# Substitutions in a minibinder against a head-tail connector protein

Target, a head-tail connector protein from an uncultured Selenomonas species, or possibly one domain of it: MDKELSTVKSYLRIDADIDSEDDILGELIAAAHLYIETSTGKKYVPDNPIMQMLVKMLVAHWYTNRNAMNGKSNAAEYPHTITAILGHIQISSDYERR

Starting design, a 92-residue minibinder: SNEKFSKKDAEYLLLAIAMIAELQALEPGSEIYDYYLKEAREFFKKNASPKIFKIFEKLAKINLTEEEFDKLFELFDKGEYDEIYEEIQKKN

Predicted structure:
């Protein structure tokens, strides 16, 4: 099992041996990477703990809300967590432009 | 002692404030609240400086209004991290 998928499943409290959601979670993880890059203009950094947590939060948000995908999320439900971090990454010179 | 906030500390401070604001939307003491609080605590213990971890632990123990969180975010945008620490310490 992909390490990132395994950590996302753990965050969502899905047992490692239950694979029924693996395909949708894999798609949501890929969507989260793209969303971070398109919204910030910065490259995704796989070993950055902030970005790893942001992926988990995005996937959890979309997975629990079913109709939130690729920027169609209900921003009112995550105004401080996701928006604040994305805005910070967007302006930070510590992140490499894509 | 001199507790200046590094750039890395600032990123984790922002995340701590934001995650606690989100957690307070959940029912305190519920299984789901306890679970995500544990996940956040483990994240900050593993990845953040001891200064930020202590701030996170204080934030997790206090109950802030939406207006009070807005004030913390405003202070962050101004780079006034010591004032954020002071605001958090004022609460029981």
């Amino acid at each position: 099992m992909d390490k990132e998928l395994s950590t996302v499943k753990s965050y969502l409290r899905i047992d490692a041996d239950i694979d029924s959601e693996d395909d949708i979670l894999g798609e949501l993880i890929a969507a989260a990477h793209l969303y971070i890059e398109t919204s910030t203009g910065k490259k995704y950094v796989p070993d950055n703990p902030i970005m790893q947590m942001l992926v988990k939060m995005l996937v959890a948000h979309w997975y629990t809300n079913r109709n939130a995908m690729n920027g169609k999320s209900n921003a009112a439900e995550y105004p401080h967590t996701i928006t604040a971090i994305l805005g910070h990454i967007q302006i930070s010179s510590d992140y490499e432009r894509r | 002692s001199n507790e200046k906030f590094s750039k890395k500390d600032a990123e984790y401070l922002l995340l701590a404030i934001a995650m606690i604001a989100e957690l307070q939307a959940l029912e305190p003491g519920s299984e789901i609240y306890d679970y995500y609080l544990k996940e956040a605590r483990e994240f900050f213990k593993k990845n953040a400086s001891p200064k930020i971890f202590k701030i996170f632990e204080k934030l997790a123990k206090i109950n802030l209004t939406e207006e009070e969180f807005d004030k913390l975010f405003e202070l962050f945008d101004k780079g006034e991290y010591d004032e954020i620490y002071e605001e958090i310490q004022k609460k029981n």

## The site

The site combined helical target residues, including Tyr11, Pro49, Ile50, Met53, Thr81, Ala84, Ile85 and His88, with loop residues such as Arg13 and Tyr95. The starting binder met it mainly through helices 1 and 2.

All structures and binding outcomes here were predicted computationally, and none was measured in an experiment. Each variant was made from the current lead, initially the starting design, and compared with it.

## Leu14Phe

Introduced into the binder, Leu14Phe severely compromised predicted affinity. Leu14, in helix 1, had rested against target Ala84, Ile85 and His88, whereas the variant could not be placed reliably. The rigid aromatic ring was probably too bulky for this patch.

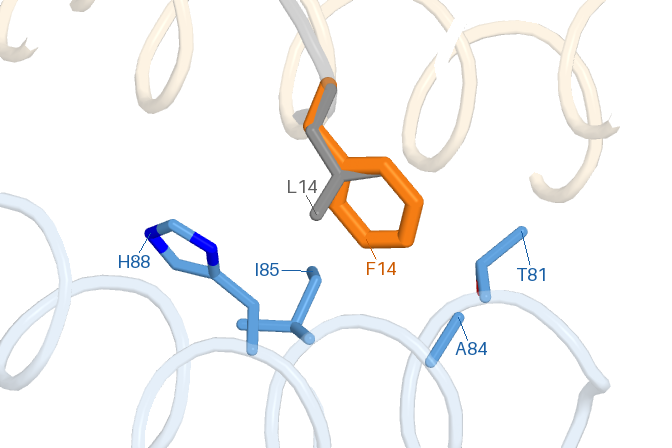
Leu14Phe is shown with the old side chain in gray, the new in orange, and target Thr81, Ala84, Ile85 and His88 in blue. Dashes in these pictures mark polar contacts in a single prediction; a bond that most other predictions lack is treated as absent in the text.

## Ala18Leu and Met19Leu

After Ala18Leu and Met19Leu, predicted affinity was lower. In helix 1, Leu18 reached target Ala84 and Ile85 but lost alanine's backbone hydrogen bond to target Thr81. Leu19 gave up methionine's packing against target Met53. Either substitution could have been responsible.

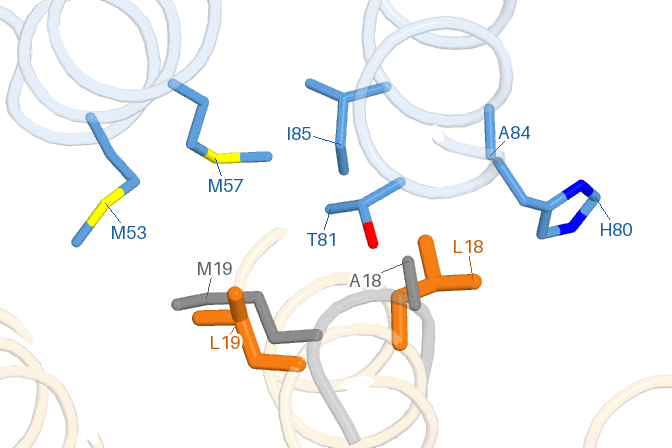
Ala18Leu and Met19Leu are shown with target Met53, Thr81, Ala84 and Ile85.

## Glu22Val

For predicted binding, Glu22Val was very harmful. Glu22, in helix 1, had only grazed target Thr81, yet the variant yielded no trustworthy complex. So faint a contact did not explain the loss.

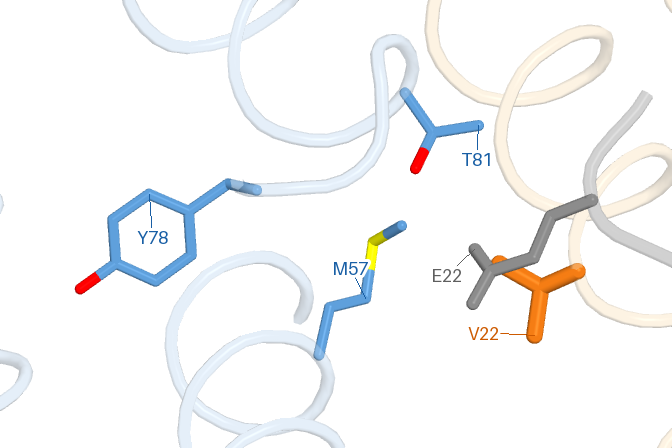
Glu22Val is shown with target Met57, Tyr78 and Thr81.

## Ile32Val and Tyr35Lys

Together, Ile32Val and Tyr35Lys compromised modelled affinity. In helix 2, Tyr35 had hydrogen-bonded to the backbone of target Ser10 and Tyr11 and lain against target Tyr11 and Arg13. Lys35 kept only the Arg13 contact, while Val32 lost isoleucine's marginal touch on that arginine. Losing the tyrosine's bonds was a plausible cause, although it was not isolated.

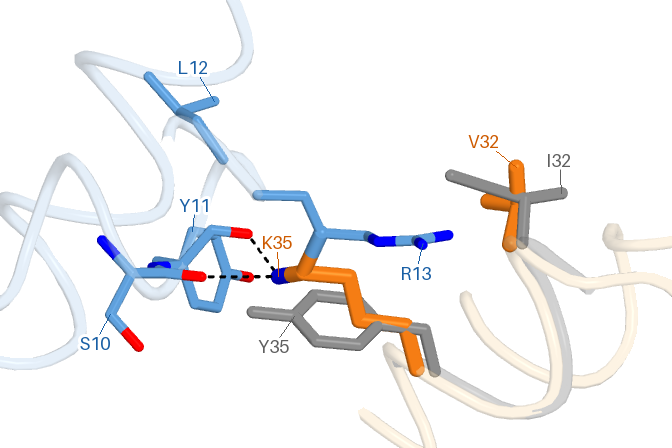
Ile32Val and Tyr35Lys are shown with target Ser10, Tyr11 and Arg13.

## Glu31Ala and Glu39Asp

After Glu31Ala and Glu39Asp, computed affinity fell. In helix 2, Ala31 lost glutamate's salt bridge to target Arg13, and the shorter Asp39 traded packing against target Tyr11 for a salt bridge to target Lys56. The new charge pair apparently did not make up for the losses.

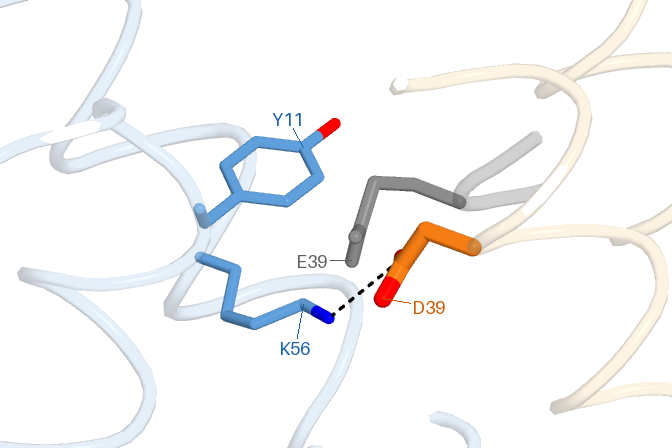
Glu39Asp is shown with target Tyr11 and Lys56.

## Glu11Arg and Asp70Gln

For modelled binding, Glu11Arg with Asp70Gln was highly damaging. Glu11, in helix 1, had hydrogen-bonded to target His88 and Tyr95, while Asp70, in helix 4, had just brushed target His80. No dependable binding arrangement emerged. Arginine's side chain cannot replace glutamate as a hydrogen-bond acceptor, which may have contributed.

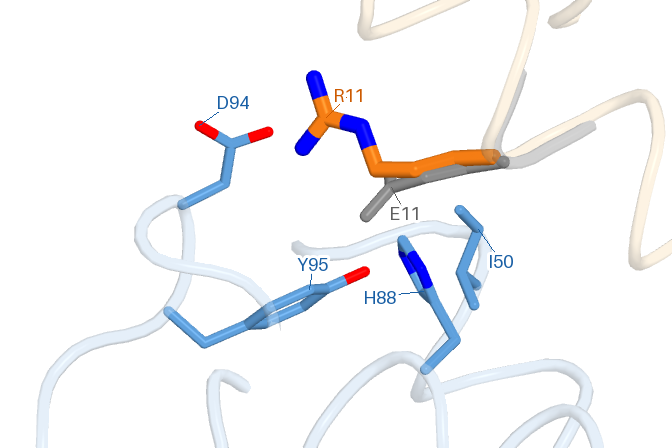
Glu11Arg is shown with target Ile50, His88, Asp94 and Tyr95.

## Glu11Phe and Glu31Ile

Introducing Glu11Phe and Glu31Ile gave a far poorer predicted affinity. The binder's placement became uncertain. These nonpolar side chains could supply neither Glu11's hydrogen bonds to target His88 and Tyr95 nor Glu31's salt bridge to target Arg13, so two polar anchors were presumably removed at once.

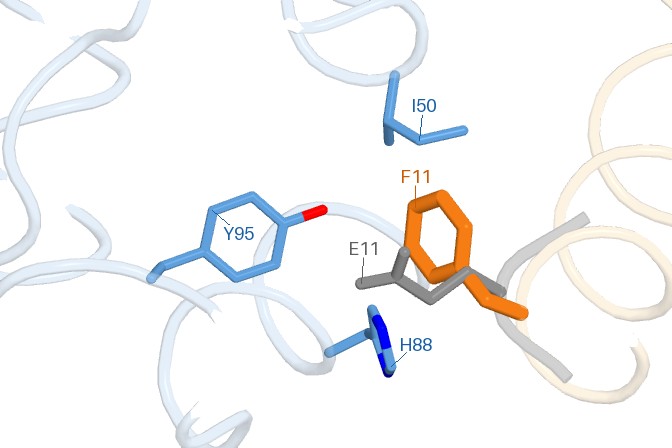
Glu11Phe is shown with target Ile50, His88 and Tyr95.

## Glu22Tyr

After Glu22Tyr, the expected affinity was lower. Like the glutamate, tyrosine only skimmed target Thr81. Packing increased elsewhere, including binder Ala18 against target Ile85, so the contacts left the decline unexplained.

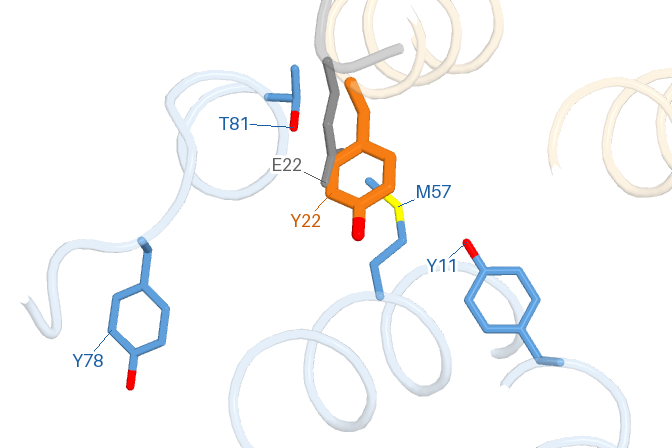
Glu22Tyr is shown with target Tyr11, Met57, Tyr78 and Thr81.

## Leu15Arg and Phe43Leu

Leu15Arg with Phe43Leu was very harmful to predicted binding. Leu15, in helix 1, had packed against target Ile85, and Phe43, in helix 2, against target Pro49 and Met53. The variant could not be positioned with confidence. A charge on this hydrophobic surface, the loss of the ring, or both may have been costly.

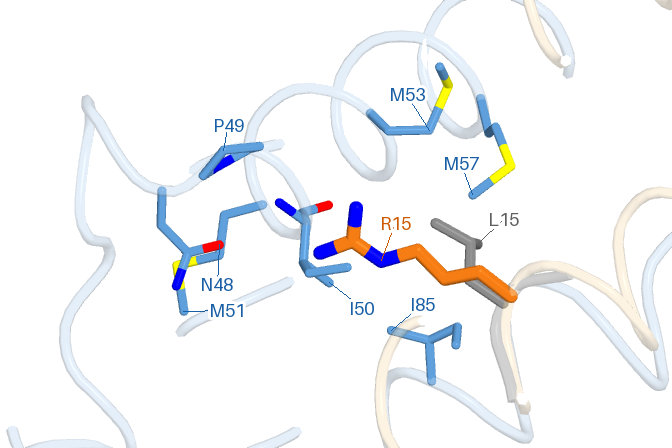
Leu15Arg is overlaid on the earlier design's pose, with target Pro49, Ile50, Met53 and Ile85.

## Tyr12Ile

In the binder, Tyr12Ile greatly weakened computed affinity. Tyr12, in helix 1, had leaned on target Ile50, and its replacement left no reliable complex. The shorter, β-branched isoleucine perhaps could not cover the same surface.

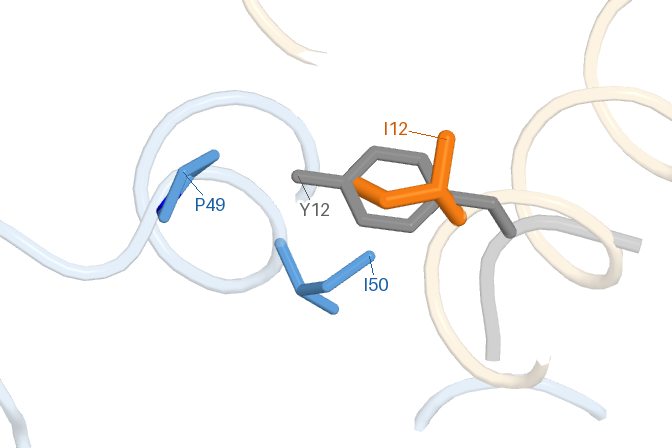
Tyr12Ile is shown with target Pro49 and Ile50.

## Ala18His

After Ala18His, predicted affinity was higher, and this variant became the current lead. His18 kept the backbone hydrogen bond and packing with target Thr81 and also reached target Ala84, which binder Leu14 relinquished. Binder Glu11 gained contact with target Ile50. A flat, polar ring may have suited this partly polar patch.

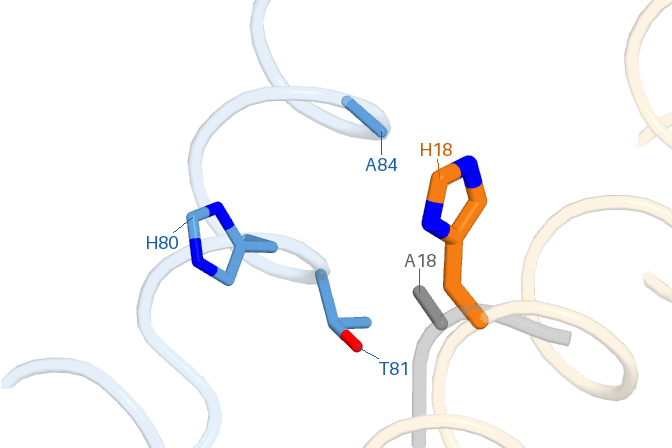
Ala18His is shown with target His80, Thr81 and Ala84.

## Glu22Asn and Leu23Ile

For computed binding, Glu22Asn with Leu23Ile was strongly detrimental. In helix 1 of the current lead, Glu22 had hydrogen-bonded to target Thr81 and the backbone of target His80 and Thr81, and both Glu22 and Leu23 had packed against target Tyr78. Asn22 merely grazed target Met57, and Ile23 made no lasting contact. Binder Glu11 and His18 also lost hydrogen bonds, suggesting a disturbance along the helix.

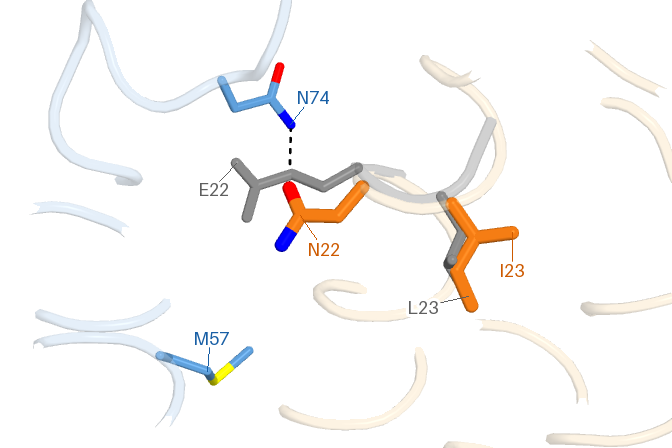
Glu22Asn and Leu23Ile are shown with target Met57 and Asn74, the old binder overlaid on the new pose.

## Glu11Ser and Tyr36Arg

Introduced together, Glu11Ser and Tyr36Arg improved predicted affinity, and both joined His18 in the current lead. Ser11 retained the hydrogen bonds to target His88 and Tyr95, so a small hydroxyl apparently sufficed. In helix 2, Tyr36 had bonded to the backbone of target Tyr11 and Asn74 and packed broadly nearby, whereas Arg36 scarcely reached that Tyr11. Binder His18 also lost its backbone hydrogen bond. These losses did not explain the gain, and neither substitution could be credited alone.

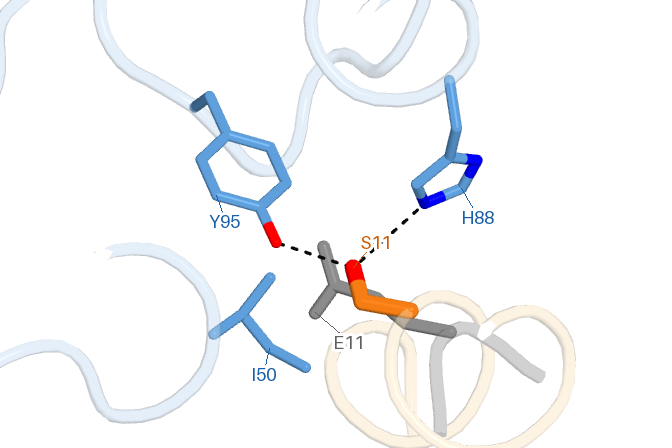
Glu11Ser is shown with target Ile50, His88 and Tyr95.

## Glu31Asp and Glu39Arg

After Glu31Asp and Glu39Arg, modelled affinity was much lower. Glu31 had formed a salt bridge with target Arg13, and Glu39 had rested on target Tyr11. With no credible complex for the variant, shortening one side chain and reversing the other's charge both remained possible causes.

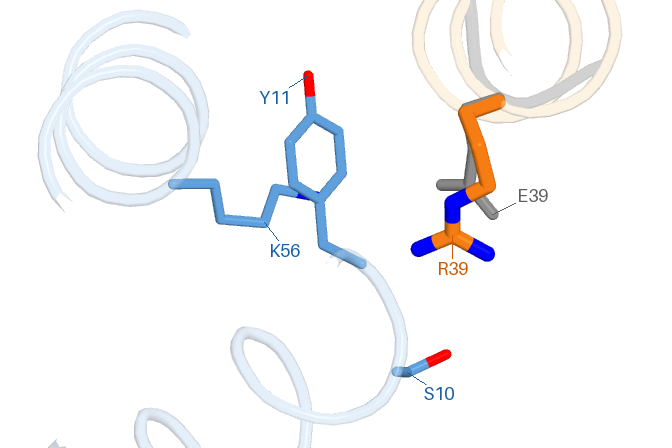
Glu39Arg is overlaid on the earlier design's pose, with target Ser10, Tyr11 and Lys56.

## Glu31Asp

Glu31Asp alone was very harmful to predicted binding. Aspartate kept the salt bridge to target Arg13 but lost glutamate's packing against it. The binder shifted, its Ser11 losing the bond to target Tyr95 and its Leu15 leaving target Ile85. Reaching the arginine with one less methylene may have displaced the interface. This substitution could have accounted for the preceding result, leaving Glu39Arg's effect unknown.

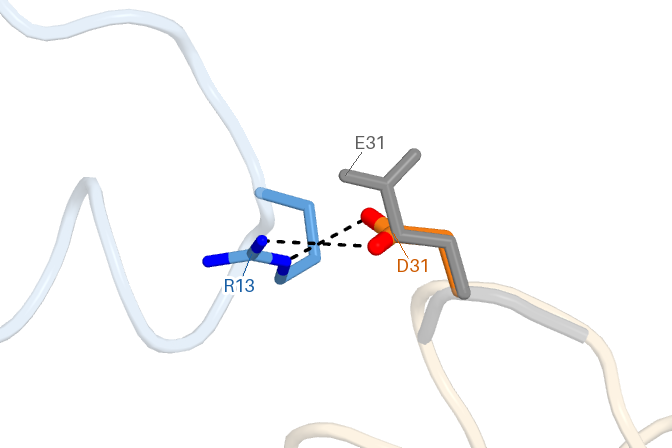
Glu31Asp is shown with target Arg13, the old binder overlaid on the new pose.

## Phe76Leu

Introducing Phe76Leu sharply reduced expected affinity. Phe76, in helix 4, had lain against target His88, while Leu76 found no stable partner. Binder Leu15 also lost target Ile85, although other contacts formed. The ring's reach probably mattered here.

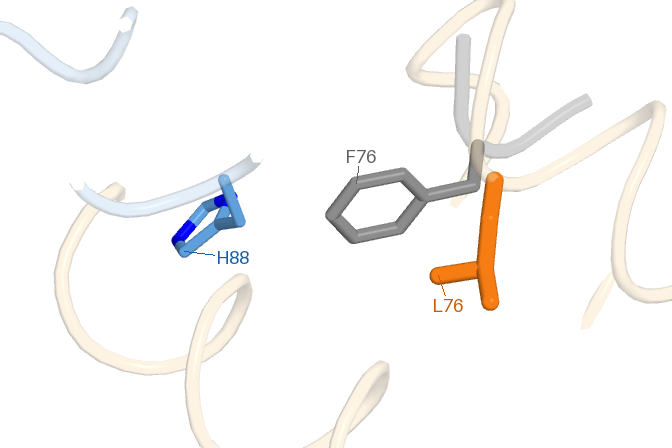
Phe76Leu is shown with target His88.

## Phe43Tyr

After Phe43Tyr, predicted affinity was lower. Tyr43 added hydrogen bonds to the backbone of target Pro49 and Ile50 and still covered target Pro49 and Met53, but no longer packed against that isoleucine. The bonds perhaps failed to repay the cost of stripping water from the hydroxyl.

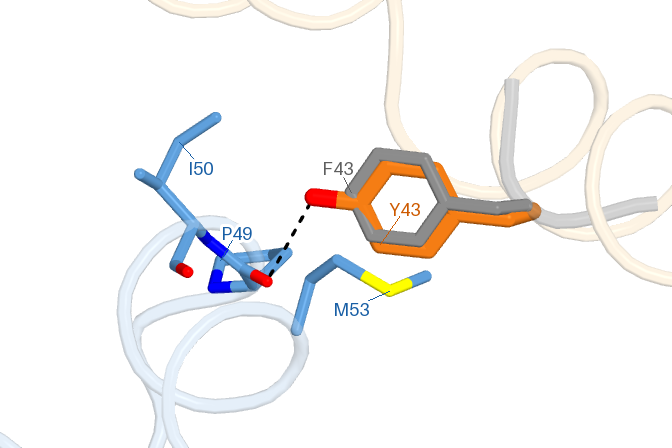
Phe43Tyr is shown with target Pro49, Ile50 and Met53.

## Met19Arg and Ile32Glu

For predicted binding, Met19Arg with Ile32Glu was beneficial, and both were kept. Where Ile32 had lacked a steady contact, Glu32 took over the salt bridge to target Arg13 from binder Glu31. Arg19, like the methionine, touched the target only lightly. Binder Tyr12 gained packing against target Pro49, and binder Leu15 against target Met53. The relocated bridge may have helped, but the substitutions were not tested separately.

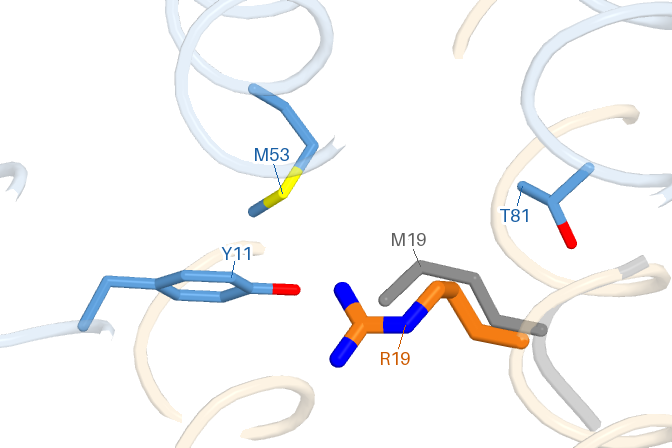
Met19Arg is shown with target Tyr11, Met53 and Thr81.

## The final design

The best design carried Glu11Ser, Ala18His, Met19Arg, Ile32Glu and Tyr36Arg. Its predicted binding was far better than the starting design's, and its interface was modelled with confidence.

Final sequence: SNEKFSKKDASYLLLAIHRIAELQALEPGSEEYDYRLKEAREFFKKNASPKIFKIFEKLAKINLTEEEFDKLFELFDKGEYDEIYEEIQKKN

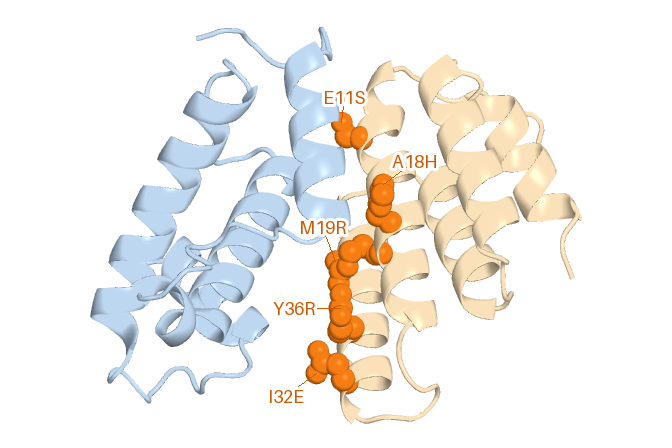
The final complex is shown with the target in pale blue, the binder in pale orange and the substituted side chains as orange spheres.

## What this target wants from a binder

The predictions favored a closely fitted hydrophobic center: binder Leu14 and Leu15 against target Ile85, binder Tyr12 and Phe43 around target Pro49, and binder Phe76 against target His88. Histidine was preferred to alanine at binder position 18, beside target Thr81 and Ala84.

Around that center they favored polar anchors. These were a hydrogen-bonding residue such as serine at binder position 11 for target His88 and Tyr95, binder Glu22 for target Thr81, and binder Tyr35 for the backbone of target Ser10 and Tyr11. Target Arg13 paired with a glutamate at binder position 31 or 32, and the best design had both.

In the binder, the predictions argued against phenylalanine at 14, smaller aliphatic residues at 12 or 76, valine or tyrosine at 22, aspartate at 31 and tyrosine at 43. Arginine or phenylalanine at 11 and arginine at 15 also looked unfavorable, though only in paired substitutions. Even chemically conservative changes could be costly, so each side chain's length and shape appeared to matter alongside its charge and polarity.